Substitutions in a nanobody against an Oscillospiraceae glyoxalase

The target was a glyoxalase from an Oscillospiraceae bacterium: MRLKNILIVVKDIEKSRKFCHDLFGIDLVLDNDGNMILTEGLVLQDEKIWKSFLDKDIVPKSDSCELYFEEQDIESFVEKLERLYPTIEYVNHFMTHSWGQRVIRFYDLDGNLIEVGTPM

The starting nanobody, numbered sequentially along its chain, was: EVQLVESGGGLVQPGGSLRLSCAASGFTFSNHAMSWVRQAPGKGLEWVSYITAYTGITNYADSVKGRFTISRDNSKNTLYLQMNSLRAEDTASYYCARAKYTVYEYDVWGQGTLVTVSS

Modelled complex:
């Protein structure tokens, strides 16, 4: 068995595709009309379609999982983030873990939790 | 409860200056981008300026560039708008607003403070 994809639910799939490209350099691999497979195994799923499959509401800011990205120049990343997506909501600005790693946490366009951290 | 409270409005002559303040409470102010939005009497809402949460990147509507300055003090949970070279067309209620993460929308608004520019 192999972990193949991580799926996140999004309201506007084209905006989320652009968001992932702009911030993380993640690109479209396959567009399945309401389901986009991106590089790195990330899948964007249209929320309306997903609600019909699950018969449940989607809960933004559940904080039950996160996408973690590694960035060498985290200060430049934060400057880019706020320039391109000025309304981004942080969970925390820079914090330094006791082991020396620097991280930030914020929500994407749909309330999915993202962490960006320096290499360990 | 989440609150934004504006102050500093009033009557001012053309060419004058005012400084608006917005006190935030009930949320982590430093985690949010903030905006000023205004509404002239009988008109729709007009976005004035925003400032980003951490780096303090600012942007302004063309109608106010070079005259207005947005700033924030995260240690005091306060947003500011310095308004210089005021004109009659700047007469409006000015609102402090917290940016929402999914579109350029605002989920928390203050009550507004009236600025009147008149001779």
């Amino acid at each position: 068995m192999r972990l193949k994809n991580i799926l996140i639910v999004v309201k506007d799939i084209e905006k989320s595709r652009k968001f992932c490209h702009d911030l993380f350099g993640i690109d479209l691999v396959l567009d399945n009309d309401g389901n986009m497979i991106l590089t790195e195994g990330l899948v964007l799923q249209d929320e309306k379609i997903w609600k019909s499959f699950l018969d449940k509401d989607i809960v933004p800011k559940s904080d039950s999982c996160e996408l973690y990205f590694e960035e060498q120049d985290i200060e430049s990343f934060v400057e880019k983030l706020e320039r391109l997506y000025p309304t981004i909501e942080y969970v925390n600005h820079f914090m330094t873990h006791s082991w020396g790693q620097r991280v930030i946490r914020f929500y994407d366009l749909d309330g999915n939790l993202i962490e960006v951290g320096t290499p360990m | 409860e989440v609150q934004l409270v504006e102050s500093g409005g009033g009557l001012v002559q053309p060419g004058g200056s005012l400084r608006l303040s917005c006190a935030a409470s009930g949320f982590t102010f430093s985690n949010h981008a903030m905006s000023w939005v205004r509404q002239a009497p009988g008109k729709g809402l007009e976005w004035v300026s925003y400032i980003t949460a951490y780096t303090g990147i600012t942007n302004y509507a063309d109608s106010v560039k070079g005259r207005f300055t947005i700033s924030r003090d995260n240690s005091k949970n306060t947003l500011y708008l310095q308004m210089n070279s005021l004109r009659a067309e700047d007469t409006a209620s000015y609102y402090c607003a917290r940016a929402k993460y999914t579109v350029y929308e605002y989920d928390v608004w203050g009550q507004g403070t009236l600025v009147t520019v008149s001779s």

All structures and outcomes here are computational predictions, with no assay behind them.

Round 1 changed the binder's Ala33 to Leu in CDR1, Thr52 to Ser in CDR2 and Lys100 to Arg in CDR3. Thr52 had hydrogen-bonded to target Glu82 and rested against Pro86, while the other two grazed target Thr87. The variant ranked far lower than the start and could not be placed reliably on the target, so no contacts were available to explain the loss.

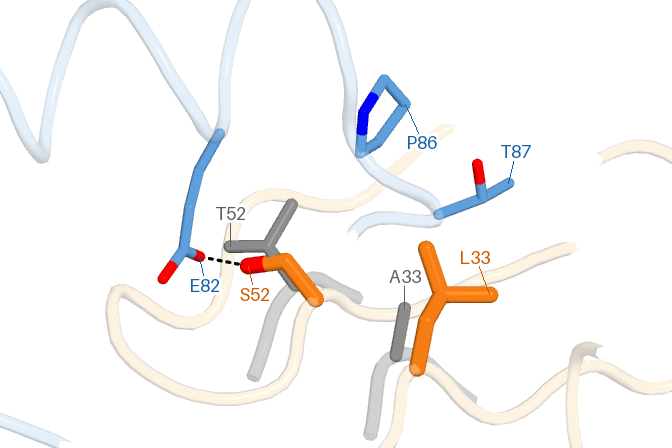
Thr52 to Ser and Ala33 to Leu, with old side chains gray, new ones orange, and target Glu82, Pro86 and Thr87 blue. Throughout, dashed lines are the polar contacts of just the one model drawn; the text counts only contacts that most of the models share.

Round 2 substituted Ala53 to Gly, Tyr54 to Leu and Ile57 to Val in CDR2. Between them, the old residues had covered target Glu82, Arg83, Tyr90, His93 and Phe94. The predicted effect was strongly negative. No dependable binding mode emerged; trimming three side chains at once may have removed too much packing surface.

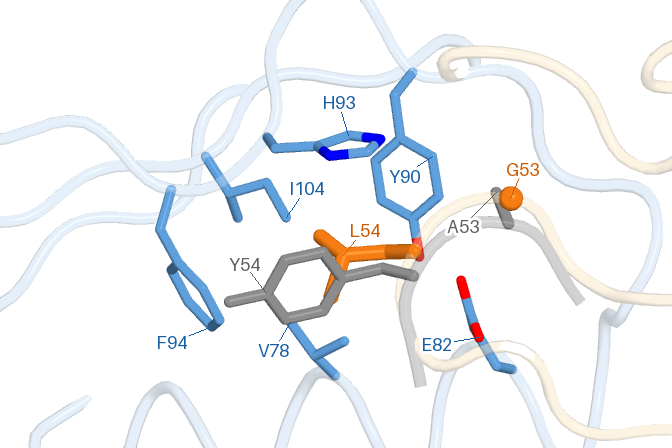
Tyr54 to Leu and Ala53 to Gly near target Tyr90, His93 and Phe94.

Round 3 combined Gly56 to Ser and Ile57 to Leu, both beside target Glu82, with Tyr101 to Met in CDR3, where the ring had leaned on target Leu109. The set was predicted to be tolerated without gain, and the start remained the running best. Leu57 and Met101 kept the old packing, the Met101 backbone hydrogen-bonded to target Thr87, and binder Val103 settled against target Pro86.

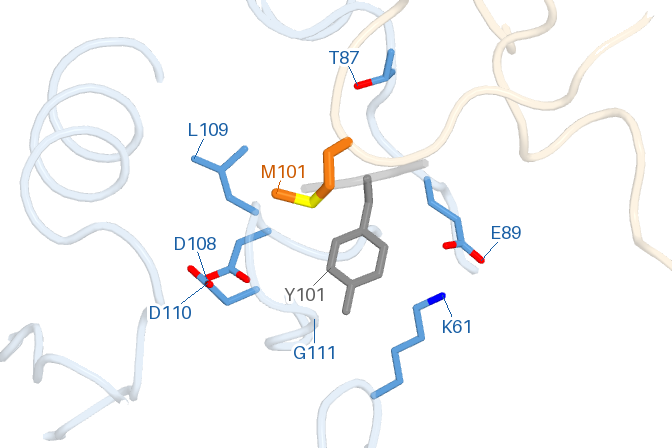
Tyr101 to Met near target Thr87 and Leu109.

Round 4 changed only Tyr101 to Ser, removing the ring that lay against target Leu109. This was predicted to boost binding and became the running best. Serine gave up Leu109 and made a backbone hydrogen bond to target Thr87. Methionine had made that bond too, so serine's small size probably mattered, perhaps by letting the loop sit more comfortably.

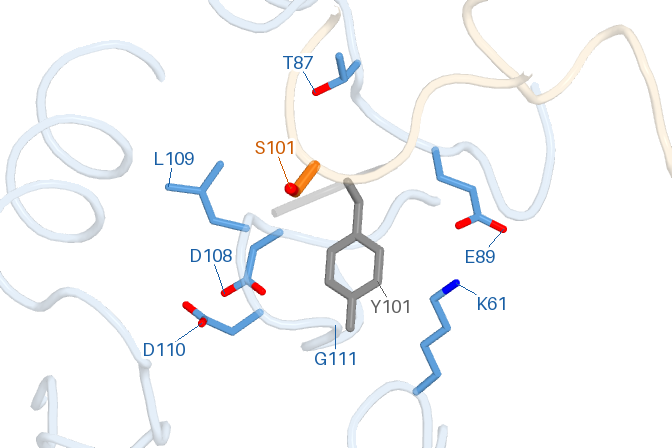
Tyr101 to Ser near target Thr87 and Leu109.

Round 5 brought Asn31 to Asp, Thr52 to Pro and Tyr54 to Met. Asn31 in CDR1 had hydrogen-bonded to the backbone of target Tyr90, Thr52 had bonded to target Glu82, and Tyr54 had lain against target Tyr90, His93 and Phe94. The combination was predicted to be severely damaging, and its placement was uncertain. Plausibly, lost hydrogen-bond donors were responsible, since aspartate lacks asparagine's amide and proline lacks threonine's hydroxyl.

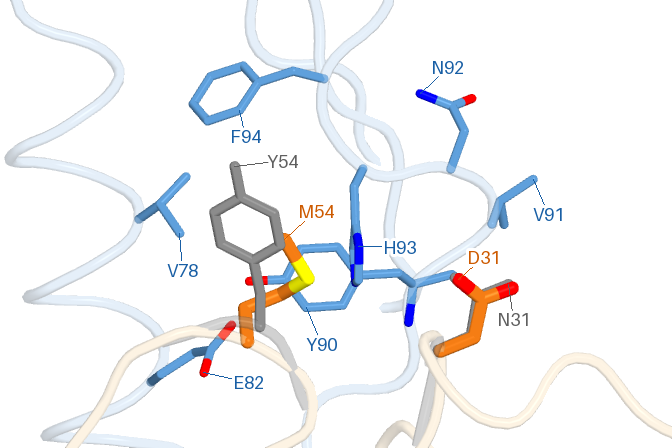
Tyr54 to Met and Asn31 to Asp, overlaid on the earlier pose near target Tyr90, Val91 and His93.

Round 6 paired Tyr54 to Met, at that same aromatic patch, with Thr102 to Asp, at a CDR3 position that had only brushed target Thr87. The pair came out ahead in the prediction and was carried forward. Met54 kept the aromatic contacts and the backbone bond to target Glu82, and also reached target Val78 and Ile104, while Asp102 stayed peripheral. A flexible nonpolar chain may fit this patch better than a rigid ring, although neither substitution was tested alone.

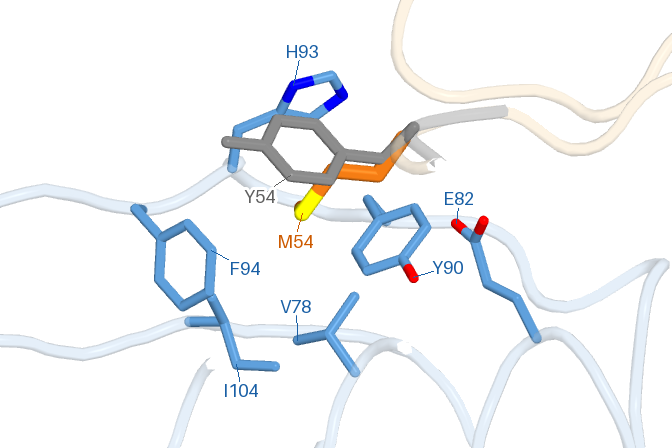
Tyr54 to Met among target Val78, Tyr90, His93, Phe94 and Ile104.

Round 7 substituted Ala99 to Thr, where CDR3 pressed on target Thr87. It ranked about level with the running best and was not kept. Threonine made the same contact, suggesting room for a slightly larger side chain but little reward for it.

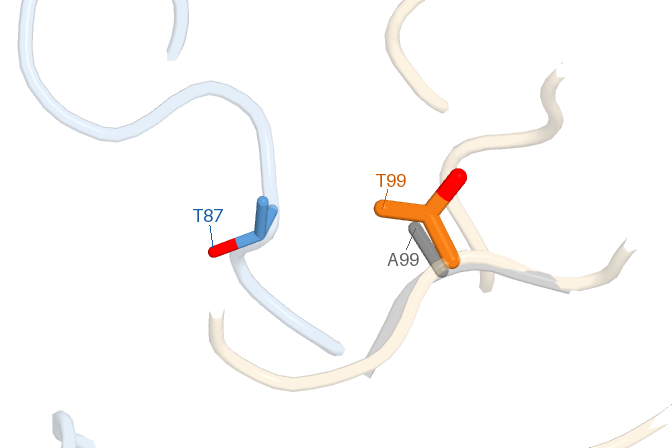
Ala99 to Thr beside target Thr87.

Round 8 tried Ser101 to Phe and Asp102 to Arg. Ser101 had bonded to target Thr87 through its backbone, and Asp102 had hardly reached it. The pair was predicted to diminish binding sharply. Phe101 kept the bond and spread over target Lys61, Tyr107 and Leu109 through Gly111, and Arg102 formed a salt bridge with target Asp110. Binder Val103, however, lost its packing against Thr87, so the new contacts may have drawn CDR3 out of a better position.

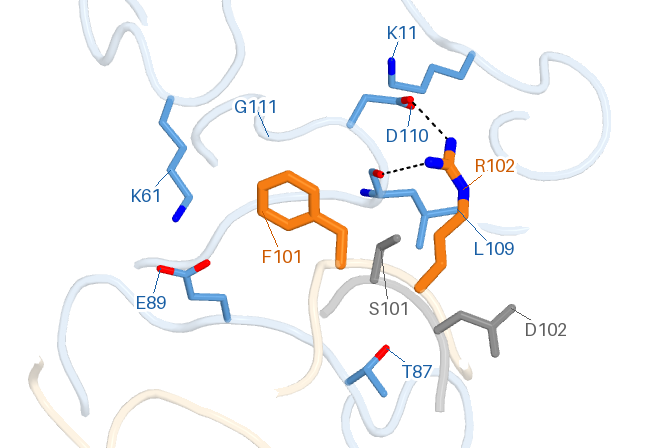
Ser101 to Phe and Asp102 to Arg near target Lys61, Leu109 and Asp110.

Round 9 changed Tyr50 to Phe, Lys100 to Gln and Ser101 to Tyr. Tyr50 in CDR2 had rested on target Pro86, and the other two had backbone bonds to target Thr87. This variant fell far behind in the prediction. Phe50 kept its contact, but both bonds disappeared, binder Thr55 left target Val78, and Tyr101 occupied the surface Phe101 had used. That again pointed to bulk at 101 as a likely liability.

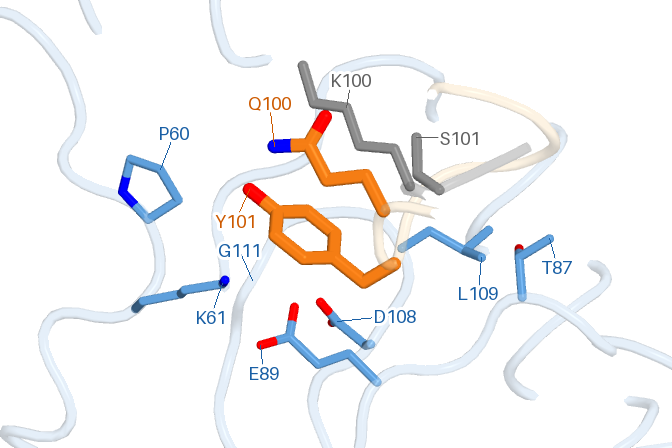
Ser101 to Tyr and Lys100 to Gln near target Lys61, Thr87 and Leu109.

Round 10 substituted Ile57 to His, at a residue that had lain along Glu82 and Arg83 of a target helix. The predicted effect was negative. Histidine hydrogen-bonded to target Glu79 but lost the old packing. Charged side chains have nonpolar stems, and covering these was apparently worth more than the new polar contact.

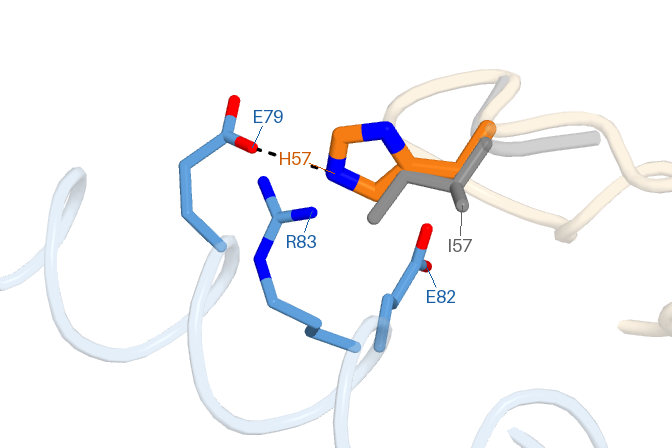
Ile57 to His near target Glu79, Glu82 and Arg83.

Round 11 combined Asn31 to Gln, at the contact with the backbone of target Tyr90, and Tyr50 to Arg, over target Pro86. It ranked much lower. Gln31 kept the backbone pairing, but its side chain bonded to target Val91 instead of Tyr90, while Arg50 stayed on Pro86. Binder Thr55 and Val103 lost their packing on target Val78 and Thr87, respectively, suggesting that one or both substitutions shifted the interface.

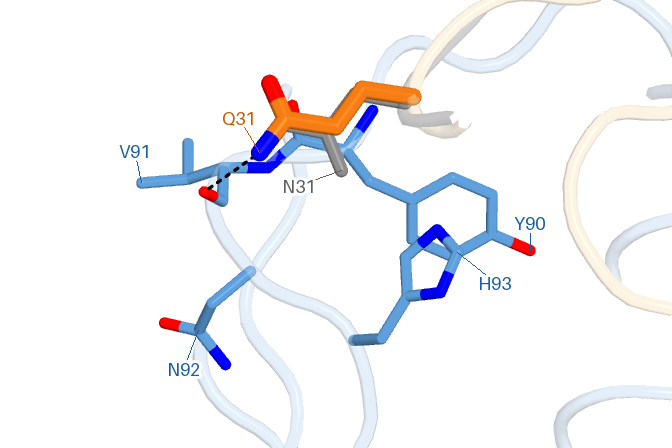
Asn31 to Gln beside target Tyr90 and Val91.

Round 12 introduced Ser30 to Lys in CDR1, Tyr50 to Leu and Lys100 to Gly. The backbones of Ser30 and Lys100 had bonded to target His93 and Thr87, respectively, and Tyr50 had covered target Pro86. The trio was predicted to be advantageous and became the running best. Lys30 kept its bond and added packing against His93, whereas Leu50 and Gly100 made only glancing contact. The added packing or a less crowded CDR3 could have helped, but the contributions could not be separated.

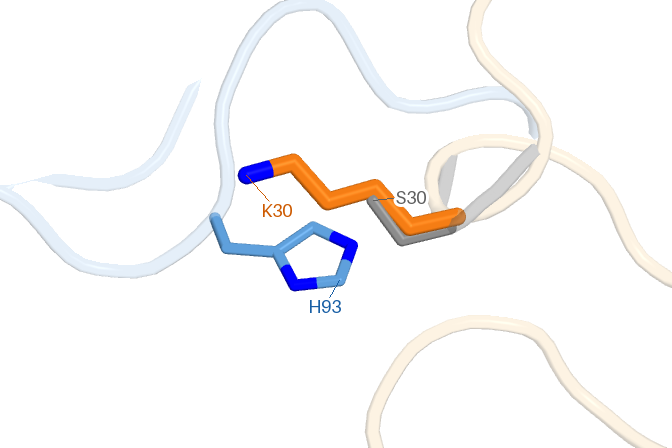
Ser30 to Lys beside target His93.

Round 13 changed Asp102 to Leu, at a position still only skimming target Thr87. It came out behind in the prediction. Leucine made faint contact with target Thr87 and Leu109, which did not explain the drop.

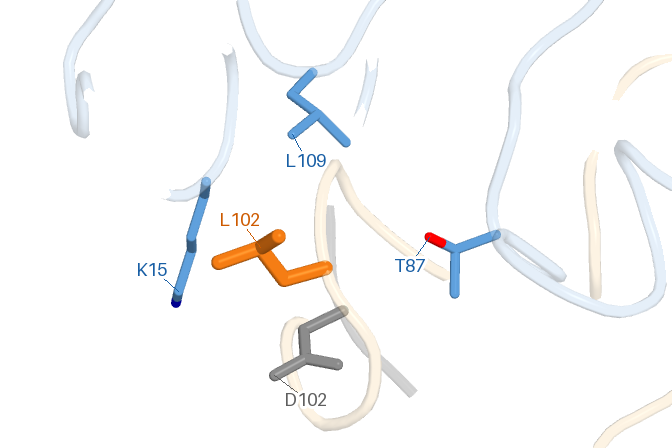
Asp102 to Leu near target Lys15, Thr87 and Leu109.

Round 14 tried Lys30 to Gln, where lysine had lain against target His93. The predicted effect was neutral, and lysine stayed. Glutamine reproduced both the packing and the backbone bond, so a positive charge seemed unnecessary there.

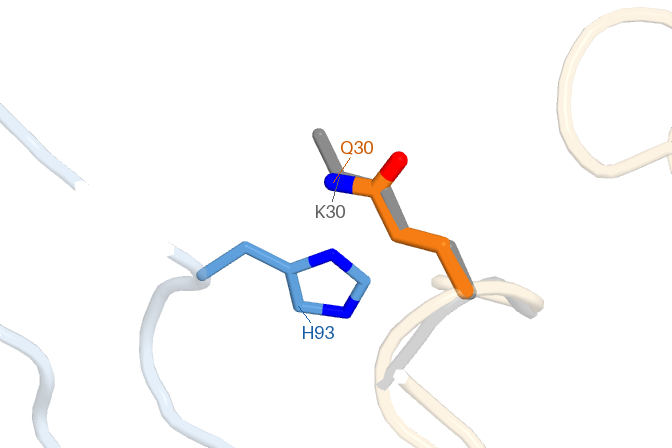
Lys30 to Gln beside target His93.

Round 15 paired Ala53 to Val with Val103 to Ala. Ala53 had nestled against target Tyr90, and Val103 had lightly touched target Pro86 and Thr87. The pair was predicted to diminish binding. Val53 additionally reached target His93, and other contacts appeared nearby, but binder Ser101 lost its bond to Thr87. Gains around CDR1 and CDR2 may have come at the expense of CDR3.

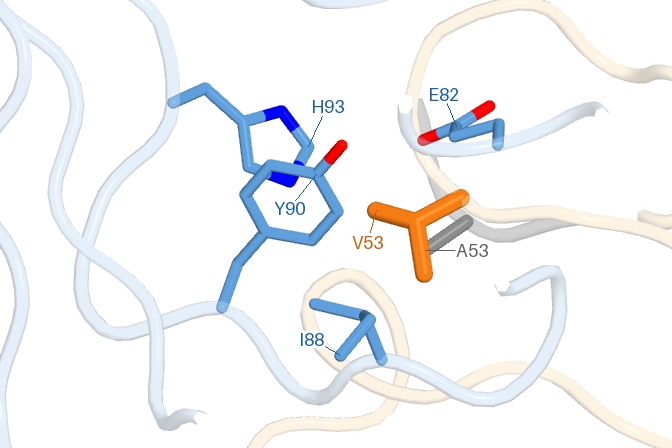
Ala53 to Val near target Tyr90 and His93.

Round 16 substituted Thr52 to His, Thr55 to Phe and Ile57 to Leu. Both threonine hydroxyls had bonded to target Glu82, with Ile57 packed alongside. The set was predicted to be highly damaging. Phe55 covered more of the helix, but both side-chain bonds vanished, Leu57 made no lasting contact, and binder Met54 left target Phe94. Since Leu57 had been tolerated in round 3, replacing the small donors around the carboxylate was the likelier cause.

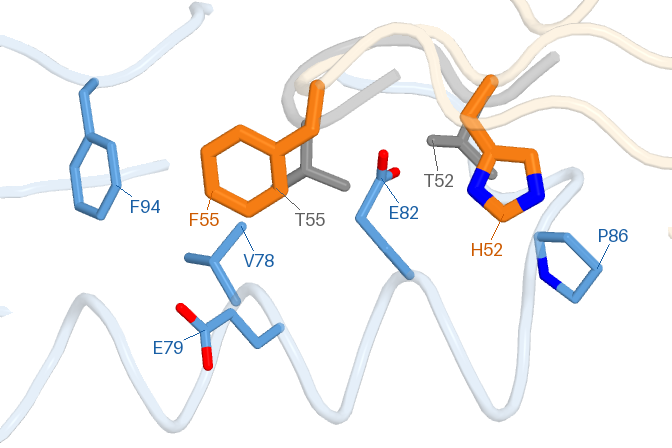
Thr55 to Phe and Thr52 to His near target Val78, Glu79, Glu82 and Pro86.

Round 17 changed Val103 to Ile, on the fringe of target Pro86 and Thr87. It ranked about the same and was not adopted. Isoleucine merely brushed Thr87, so its extra carbon apparently found little to do.

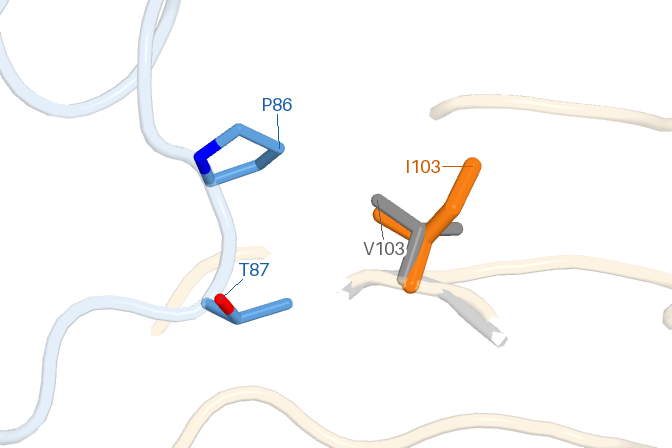
Val103 to Ile near target Pro86 and Thr87.

The best design overall came from round 12 and ranked far higher than the start, with a confidently predicted interface. It carried Ser30 to Lys, Tyr50 to Leu, Tyr54 to Met, Lys100 to Gly, Tyr101 to Ser and Thr102 to Asp.

Its sequence was: EVQLVESGGGLVQPGGSLRLSCAASGFTFKNHAMSWVRQAPGKGLEWVSLITAMTGITNYADSVKGRFTISRDNSKNTLYLQMNSLRAEDTASYYCARAGSDVYEYDVWGQGTLVTVSS

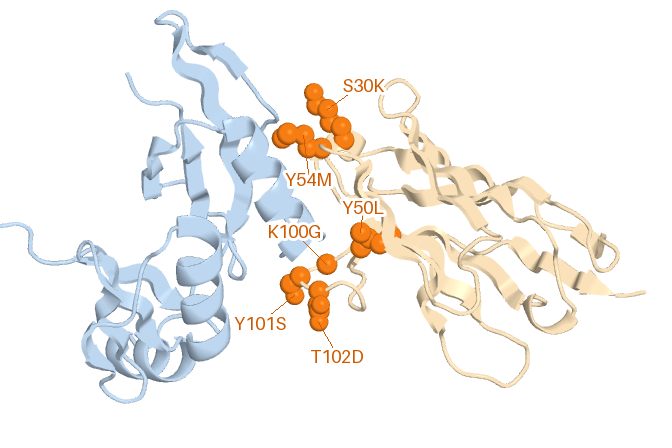
The final complex, with the target pale blue, the binder pale orange and the substituted side chains as orange spheres.

Overall, the predictions favored a binder centered on target Glu82 and the stretch from Pro86 to Phe94. In CDR2, that meant small hydroxyl donors at 52 and 55 for Glu82, an aliphatic residue at 57 along the helix, and alanine at 53 with methionine at 54 against the aromatic patch. In CDR1, it meant Asn31 bonded to the target backbone and lysine or glutamine at 30 against target His93. In CDR3, serine was favored at 101, next to target Thr87, and aspartate over leucine at 102.

The predictions disfavored aromatic rings at binder position 101, histidine at 57, and every combination that replaced Asn31, Thr52 or Thr55, though those three were never changed alone. Variants that reached further across the target surface around Leu109 and Asp110 ranked far lower despite their extra contacts.